# Side-chain swaps in a nanobody against a Gordonia YchJ-like protein

The starting design was a 120-residue nanobody (VHH) set against a YchJ-like middle NTF2-like domain-containing protein from an unclassified Gordonia. All structures and binding effects here were predicted by computation, and none was measured.

Target, possibly one domain of the protein: MGNVMNTQQTYRCPCTSGLVFDDCCRPILTGHKRAVTAESLVRTRFCAHVVRDYDYLLQTWHPVTRPVTLDLPARRFWYWLDIDAVVGGGPQEDTGSVAYTAYRRDGQEHASISELAHLERYHGWWVYRSGEAMGD

Starting nanobody: QVQLQESGGGLVQAGGSLRLSCAASGSTISDKTLGWYRQAPGKQRELLASIGSDGWALYADSVKDRFTISRDNAKNTVYLQINSLKPEDTAVYYCNSRYVTRSIRLLRYWGQGTQVTVSS

The two are predicted to dock like this:
């Protein structure tokens, strides 16, 4: 029969907001609620990368720019997100831009990507439209 | 843990309609995201529609005017109504269940698929 298992463990959101996952990105990933701001969408899409939820990523991608296939390599692990700047993208706005830096490990090698993401409402809901690599 | 069983496929004339059902067992679907996919021979599996636990539905542009996803949590079942069928809609249709745990894990389950064949 075994020991009583502790199932009350609290997990911080992978998006590095400092909030508990259940109070941050998890309700959005599970479809219980929707991202209210462009920043929230960026944070939730990062969490989708962490858990490899490619359906959520495709669902929140603008159809005009959505890739035909999405490659989520098995040895890639995302572990940290910095939101560097947010322009627009508020609850009452239809467009927004989010500059972010995301950190990953490919096997044993560490890497990062910095992007200026452009987000907009599509049929009322925030989606990722496109992004520009932010140079050195 | 979750077992998914599709039904409602078959042979249908172009312009016709079918209602696909996906019955779940082993767990309730009320807190899960459900989706419908299809795969034609020689092609990649494609997402057609997805529905969150809050009832929000998303559709691929290619089908958004002809397909409708819905869920009946009391019957533990998700549906896809597929109207105005064309021969290019011929494929195996799969339902899928997604759940992101509080412990930052994705649980994903697939049905076995149901064949839809649209004749001209």
């Amino acid at each position: 029969m075994g020991n009583v298992m502790n199932t009350q463990q609290t997990y911080r959101c992978p998006c590095t907001s400092g909030l508990v996952f259940d109070d941050c990105c998890r309700p959005i990933l599970t479809g219980h609620k929707r991202a209210v701001t462009a920043e929230s969408l960026v944070r939730t899409r990062f969490c989708a990368h962490v858990v490899r939820d490619y359906d959520y990523l495709l669902q929140t991608w603008h159809p005009v720019t959505r890739p035909v296939t999405l490659d989520l390599p098995a040895r890639r692990f995302w572990y940290w997100l910095d939101i560097d700047a947010v322009v627009g993208g508020g609850p009452q706005e239809d467009t927004g831009s989010v500059a972010y830096t995301a950190y990953r490990r490919d096997g044993q090698e560490h890497a990062s990507i910095s992007e200026l993401a452009h987000l907009e409402r599509y049929h009322g809901w925030w989606v990722y439209r496109s992004g520009e690599a932010m140079g050195d | 843990q979750v077992q998914l069983q599709e039904s409602g496929g078959g042979l249908v004339q172009a312009g016709g309609s079918l209602r696909l059902s996906c019955a779940a067992s082993g767990s309730t679907i009320s807190d899960k995201t459900l989706g419908w996919y299809r795969q034609a021979p020689g092609k990649q599996r494609e997402l057609l529609a997805s529905i969150g636990s809050d009832g929000w539905a998303l559709y691929a542009d290619s089908v958004k005017d002809r397909f409708t996803i819905s869920r009946d949590n009391a019957k533990n079942t998700v549906y896809l109504q597929i109207n105005s069928l064309k021969p290019e809609d011929t494929a195996v249709y799969y339902c899928n269940s997604r759940y992101v745990t509080r412990s930052i894990r994705l649980l994903r389950y697939w049905g076995q698929g149901t064949q839809v064949t649209v004749s001209s």

Numbering runs sequentially along each chain, without an antibody scheme, and residues are the binder's unless marked as the target's. CDR2 lay along the target loop from G31 to R34 and reached target Q59 and W125. CDR3 covered target Y11, P14, F21 and L29, while its R98 and R108 paired with target D53 and D55. Each trial modified the incumbent, the best design up to that point.

## Trial 1: I104F+R105A

I104F+R105A likely made the nanobody a looser binder than the starting design. In CDR3, F104 touched the same target Y11, P14 and F21 as isoleucine, and A105 gave up a glancing contact with target V51. The contacts did not clearly explain the decline.

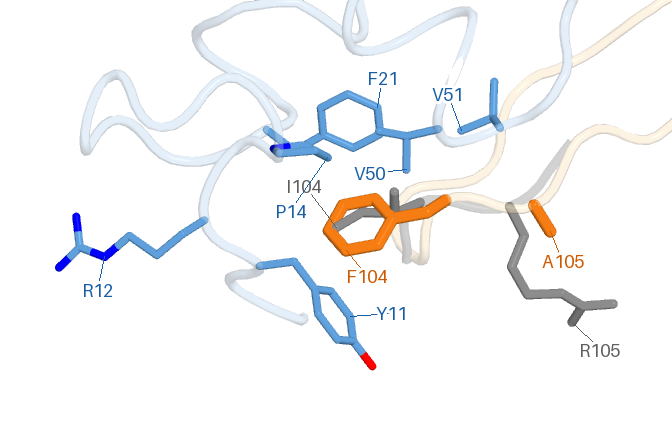
I104F+R105A near target Y11, P14, F21 and V51, with old side chains in gray, new ones in orange and target residues in blue. Each close-up shows one of several predicted models, with close polar atoms joined by dashes; some don't hold up in repeat predictions, and the text doesn't count them.

## Trial 2: W56R+I104F

Predicted engagement of the target by the W56R+I104F variant waned sharply. No reliable placement emerged, so new contacts could not be assigned. In CDR2, W56 had rested against target R34 and W125, and an arginine there may have been repelled by the former.

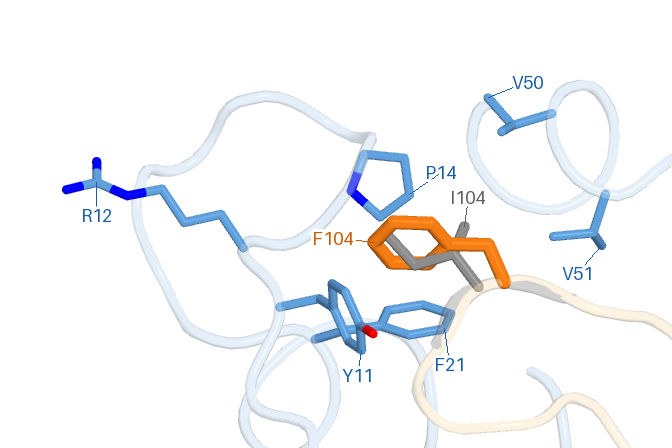
I104F with target Y11, P14 and F21.

## Trial 3: D54N+L58Y

When D54N+L58Y was modeled, the complex was stabilized, and this variant became the incumbent. In CDR2, N54 gave up the salt bridge to target R34 but kept the backbone hydrogen bond with target G31 and added a bond to the target H32 backbone. Unlike aspartate, its amide can donate hydrogen bonds, which may suit this loop. Y58, like leucine, lay against target Q59. Neither swap could be credited alone.

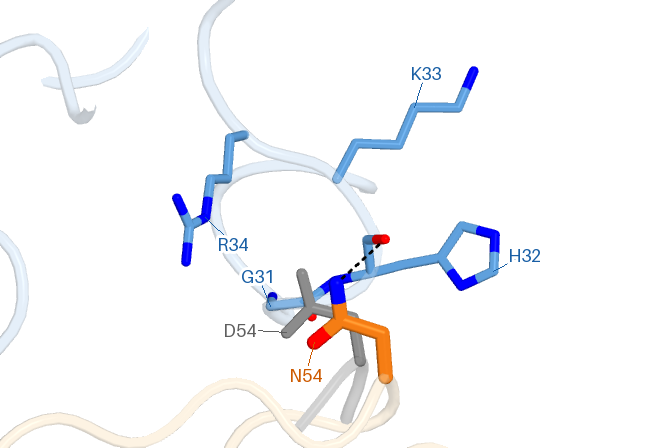
D54N beside target G31, H32 and R34.

## Trial 4: T33S+S50T+W56F

There was reason to expect that T33S+S50T+W56F made binding stronger, and all three swaps were carried forward. S33 in CDR1 and T50 in CDR2 preserved hydroxyl hydrogen bonds to the target T30 backbone and target Q59, respectively. F56 retained target R34 and W125 and also reached target H32 and K33, suggesting that the smaller ring nestled closer to the loop.

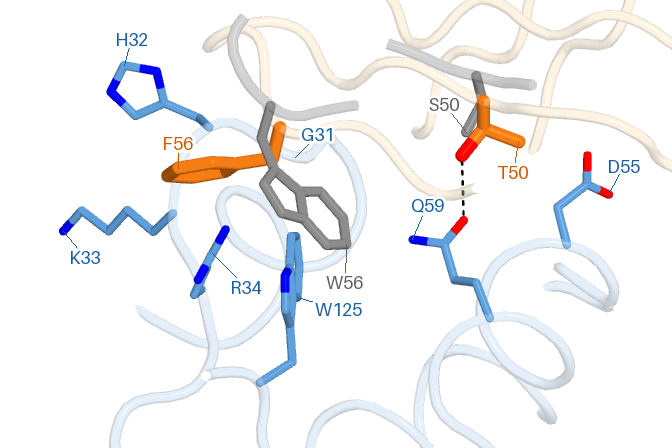
W56F and S50T with target H32, K33, R34, Q59 and W125.

## Trial 5: Y99M+I104V+R108E

Y99M+I104V+R108E likely made a much looser binder than the incumbent. M99 lost tyrosine's hydrogen bond to target R26, whereas V104 kept isoleucine's partners. E108 lost both the contact with target Y54 and the salt bridge to target D55. Placing an acid near that aspartate was a plausible cause, though not an isolated one.

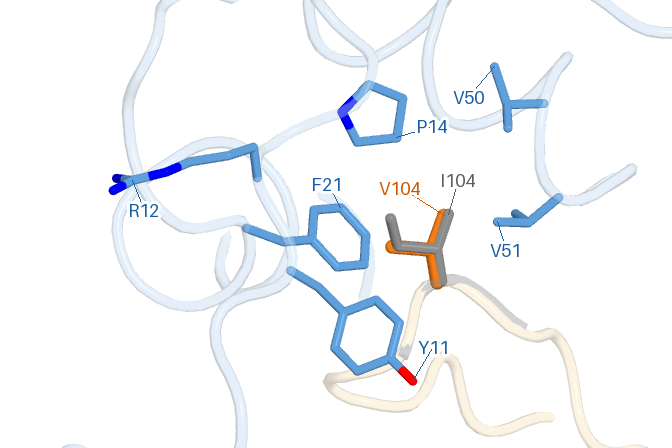
I104V against target Y11, P14 and F21.

## Trial 6: K32H+T101S+R105K

Predicted engagement by the K32H+T101S+R105K variant intensified, making it the incumbent. Position 32 in CDR1 had no lasting target contact before or after. In CDR3, position 101 still only brushed target F21 and R26, and position 105 target V51. Elsewhere, N96 gained a hydrogen bond to target D55 and S33 lost its bond to target T30. Any benefit was presumably indirect.

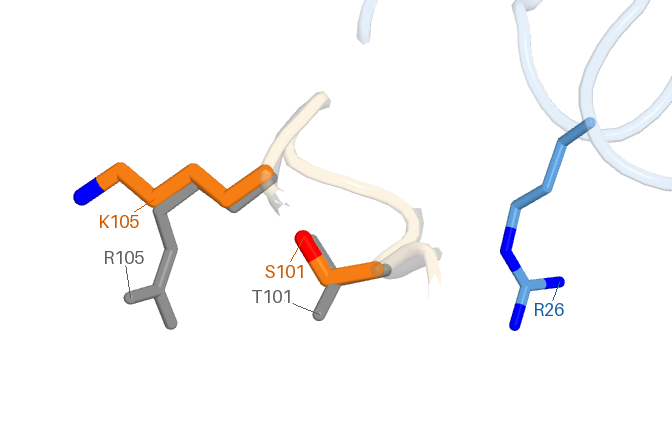
T101S and R105K with target R26.

## Trial 7: S33G+R98I

When S33G+R98I was modeled, the complex was strongly destabilized. R98 had lain against target D53 and D55, forming a salt bridge with the former, whereas I98 scarcely reached target D53. A hydrocarbon side chain offers these acids no compensating charge, which probably mattered, although G33 also lost a light contact with target T30.

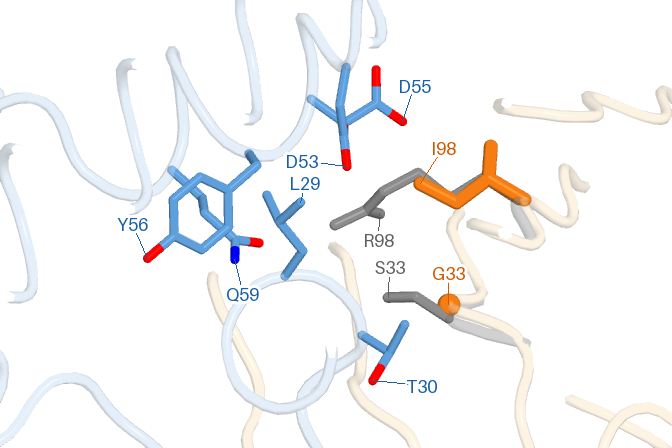
R98I and S33G near target T30, D53 and D55.

## Trial 8: Y58L+S103N

There was reason to expect that Y58L+S103N made binding much weaker. In the incumbent, Y58 touched target Q59 and hydrogen-bonded to target R66. Leucine kept the first contact and added target W125, but had no hydroxyl for the bond. In CDR3, N103 rested on target Y11 as serine had, so the clearer change was at position 58.

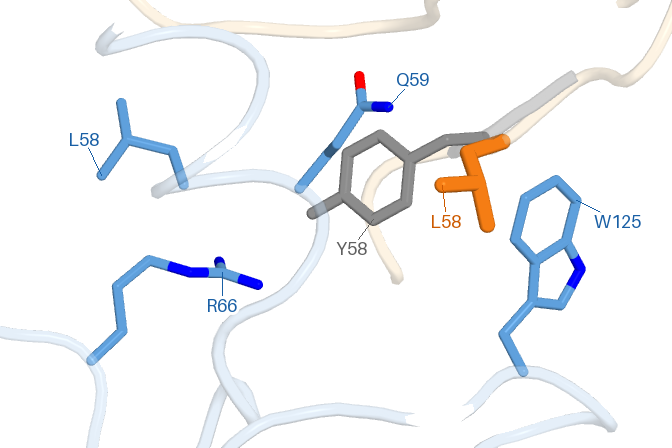
Y58L among target Q59, R66 and W125.

## Trial 9: N54D+F56W+R108D

N54D+F56W+R108D likely produced a far looser binder. D54 lost the hydrogen bond to the target H32 backbone, and W56 kept only target R34 of phenylalanine's partners. D108 left target Y54 and D55, and neighboring CDR3 contacts with the target's aspartates also lapsed. With both loops disturbed, the cost could not be apportioned.

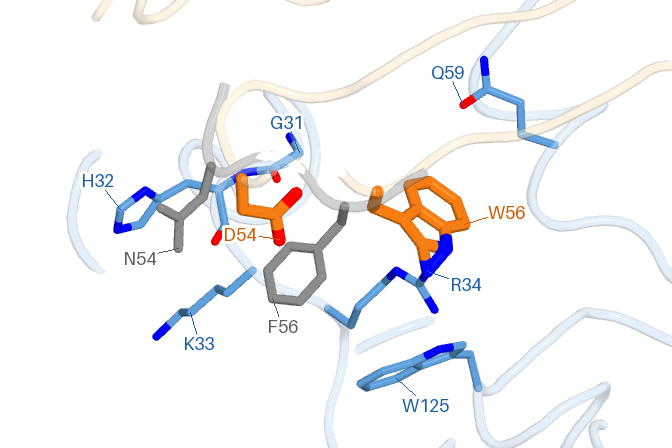
F56W and N54D with target G31, H32, R34 and W125.

## Trial 10: N54E+V100L

Predicted engagement by the N54E+V100L variant waned. E54 still touched and hydrogen-bonded to target H32 but lost asparagine's bonds to the loop backbone. L100 kept valine's hold on target F21, R26 and L29 and spread onto target T30 and V51. The wider hydrophobic contact did not yield a better design in this pairing.

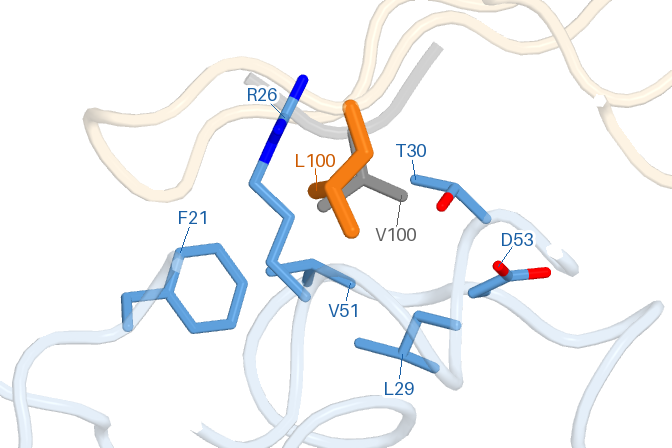
V100L among target F21, R26, L29, T30 and V51.

## Trial 11: I104P+R108D

When I104P+R108D was modeled, the complex was greatly destabilized. P104 retained target Y11, P14 and F21, but D108 again lost target Y54 and D55. The nanobody shifted, breaking CDR2 backbone bonds to target T30 and G31. Charge repulsion, proline's constraint on the loop, or both may have been responsible.

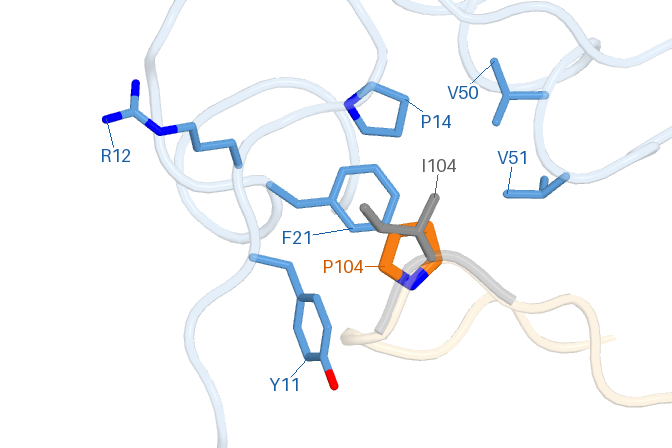
I104P against target Y11, P14 and F21.

## Trial 12: F56L+S103N

There was reason to expect that F56L+S103N left binding about as strong as before, and the incumbent stayed. L56 kept target K33, R34 and W125 and traded target H32 for G31, so an aliphatic group apparently could serve here. N103 again touched target Y11.

This tolerance of S103N pointed to Y58L as the costly swap in trial 8, unless L56 was masking a penalty. However, Y58 lost its bond to target R66 here without evident cost, so that bond alone was unlikely to explain tyrosine's value.

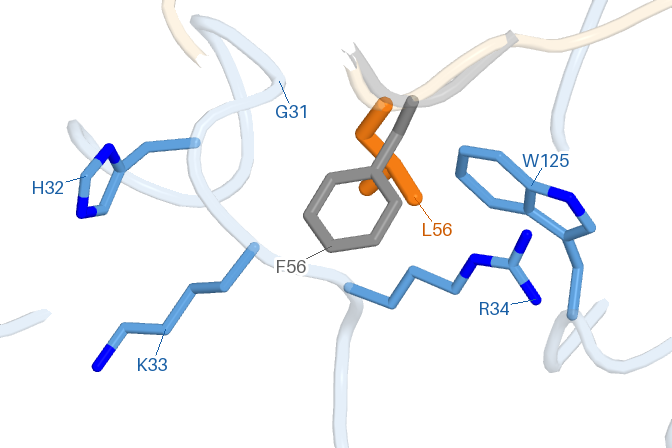
F56L beside target G31, K33, R34 and W125.

## Trial 13: T50S+F56N+A57T

T50S+F56N+A57T likely loosened binding relative to the incumbent. S50 kept the hydrogen bond to target Q59, and T57 lost alanine's faint contact with target W125. N56 bonded to the target G31 backbone and retained target R34 and W125, but left target H32 and K33. A small polar group may have covered this surface less well.

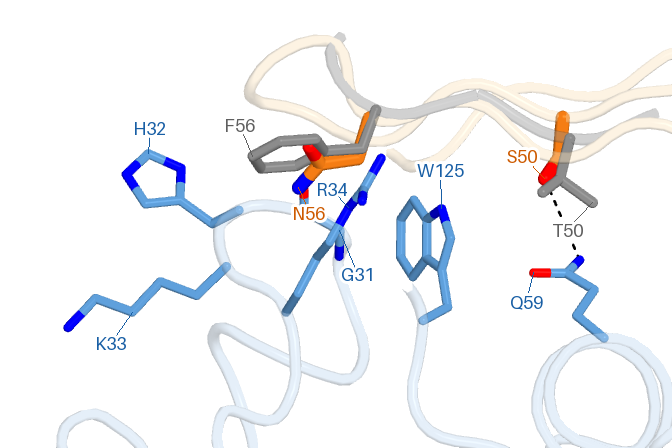
F56N and T50S with target G31, R34, Q59 and W125.

## Trial 14: F56R+I104P

Predicted engagement by the F56R+I104P variant fell steeply. R56 kept only target W125, and neighboring CDR2 bonds to the target backbone from T30 to H32 disappeared. P104 retained isoleucine's partners. As in trial 2, arginine seemed ill suited to a site beside target K33 and R34, though both trials also altered position 104.

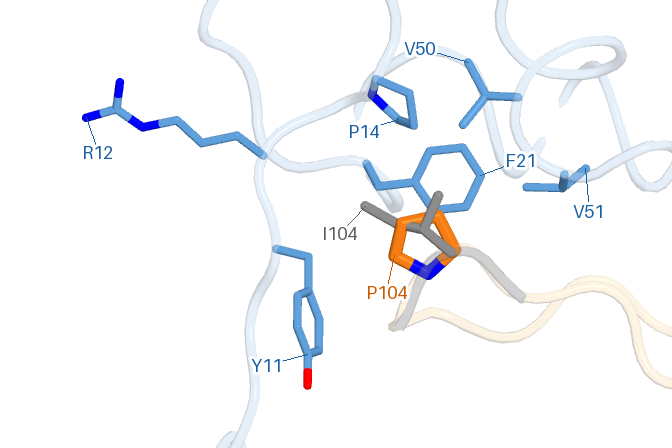
I104P with target Y11, P14 and F21.

## Trial 15: G52V+V100W+R102L

When G52V+V100W+R102L was modeled, the complex was heavily destabilized. In CDR2, V52 pressed on target G31, which glycine had only grazed, and F56 lost target H32 and K33. W100 left target F21 while reaching target T30 and D53. L102 stayed against target D22 and R26, shedding a like-charge approach to the arginine but also the salt bridge to the aspartate. Crowding and the lost charge pair were both plausible causes.

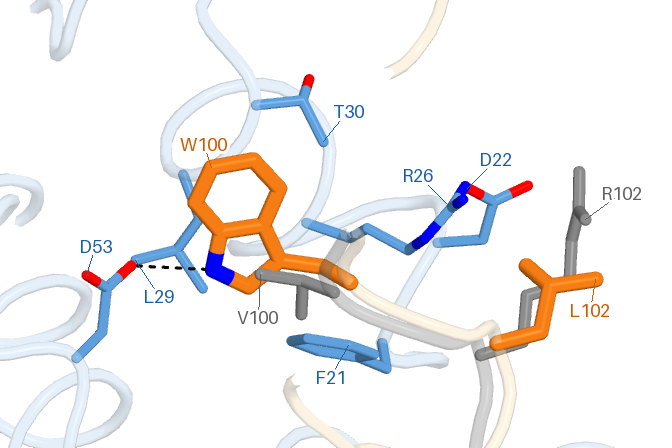
V100W and R102L near target F21, D22, R26, L29 and D53.

## Trial 16: N54D+R108E

There was reason to expect that N54D+R108E made binding far weaker. D54 regained the salt bridge to target R34 but lost target H32, while E108 lost target Y54 and D55. Every variant with an acid at position 108 fared much worse, consistent with repulsion from the target's aspartates, although each carried other swaps.

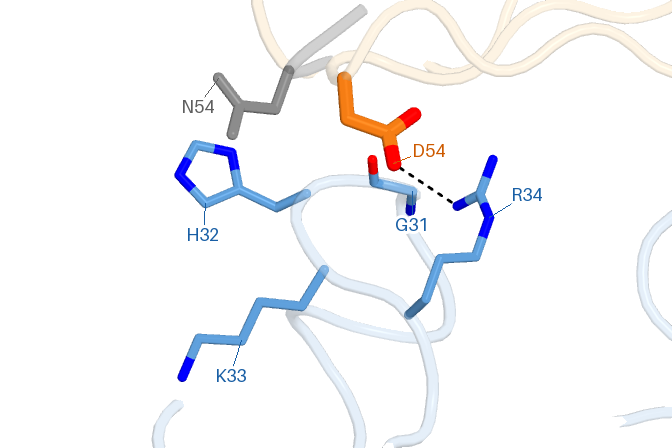
N54D beside target G31, H32 and R34.

## Trial 17: S33T+N54D+F56G

S33T+N54D+F56G likely made the nanobody a much looser binder. T33 restored the hydrogen bond to the target T30 backbone, and D54 exchanged the bond to the target H32 backbone for a salt bridge with target R34. Without a side chain, G56 only skimmed target R34. The recovered polar contacts apparently could not replace the ring's coverage of the loop and target W125.

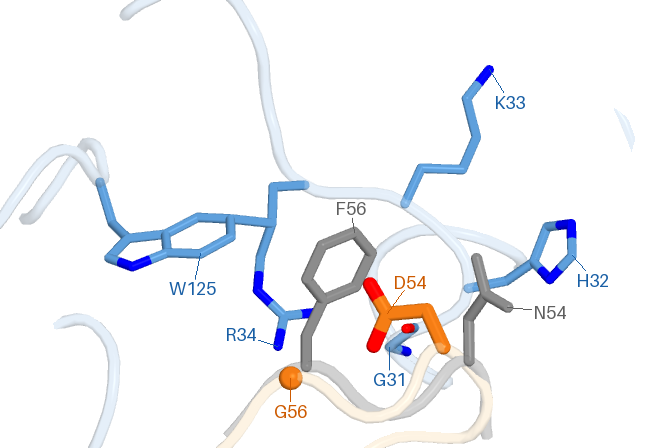
N54D and F56G with target G31, H32, R34 and W125.

## Trial 18: S101F+S103A

Predicted engagement by the S101F+S103A variant waned greatly. F101 lost serine's slight contact with target F21 and R26, while A103 extended from target Y11 to P14 and F21. Hydrogen bonds to target G31, D55 and R66 disappeared elsewhere. The local contacts explained little, though a change in CDR3 shape might have unsettled the wider interface.

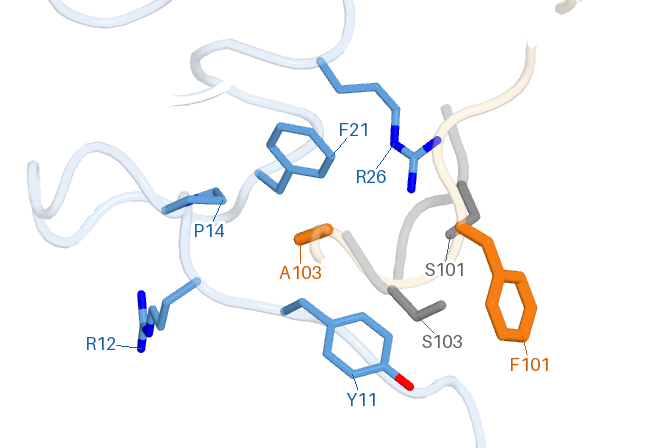
S103A and S101F near target Y11, P14, F21 and R26.

## The best design

The best design came from trial 6 and carried K32H+T33S+S50T+D54N+W56F+L58Y+T101S+R105K. It was predicted to bind far better than the start, with a confidently modeled interface.

Final nanobody: QVQLQESGGGLVQAGGSLRLSCAASGSTISDHSLGWYRQAPGKQRELLATIGSNGFAYYADSVKDRFTISRDNAKNTVYLQINSLKPEDTAVYYCNSRYVSRSIKLLRYWGQGTQVTVSS

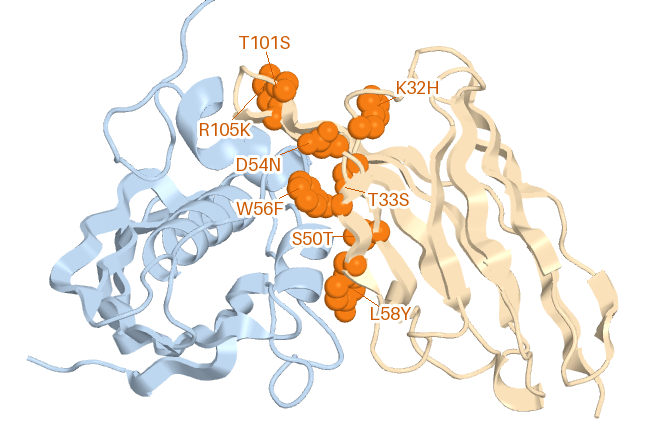
The whole final complex, with the target in pale blue, the binder in pale orange and side chains that differ from the start as orange spheres.

## What the target wants from a binder

Because swaps were always combined, these preferences are inferences. In CDR2, the predictions favored a small residue at position 52 and asparagine at 54, allowing close hydrogen bonding to the target backbone from T30 to H32. Position 56 suited a medium-sized hydrophobic side chain, phenylalanine or leucine, across target K33, R34 and W125. A hydroxyl at 50 and tyrosine at 58 met target Q59.

In CDR3, the predictions favored keeping R98 and R108 against target D53 and D55, and R102 against target D22. Compact hydrophobic side chains, V100 and I104, covered the surface formed by target Y11, P14, F21 and L29, and none of the variants with larger ones did better.

The predictions argued against acids at 108, loss of the positive charge at 98, and arginine or glycine at 56. Less clearly, they disfavored acids at 54, leucine at 58, proline at 104 and added bulk at 52, 100 or 101.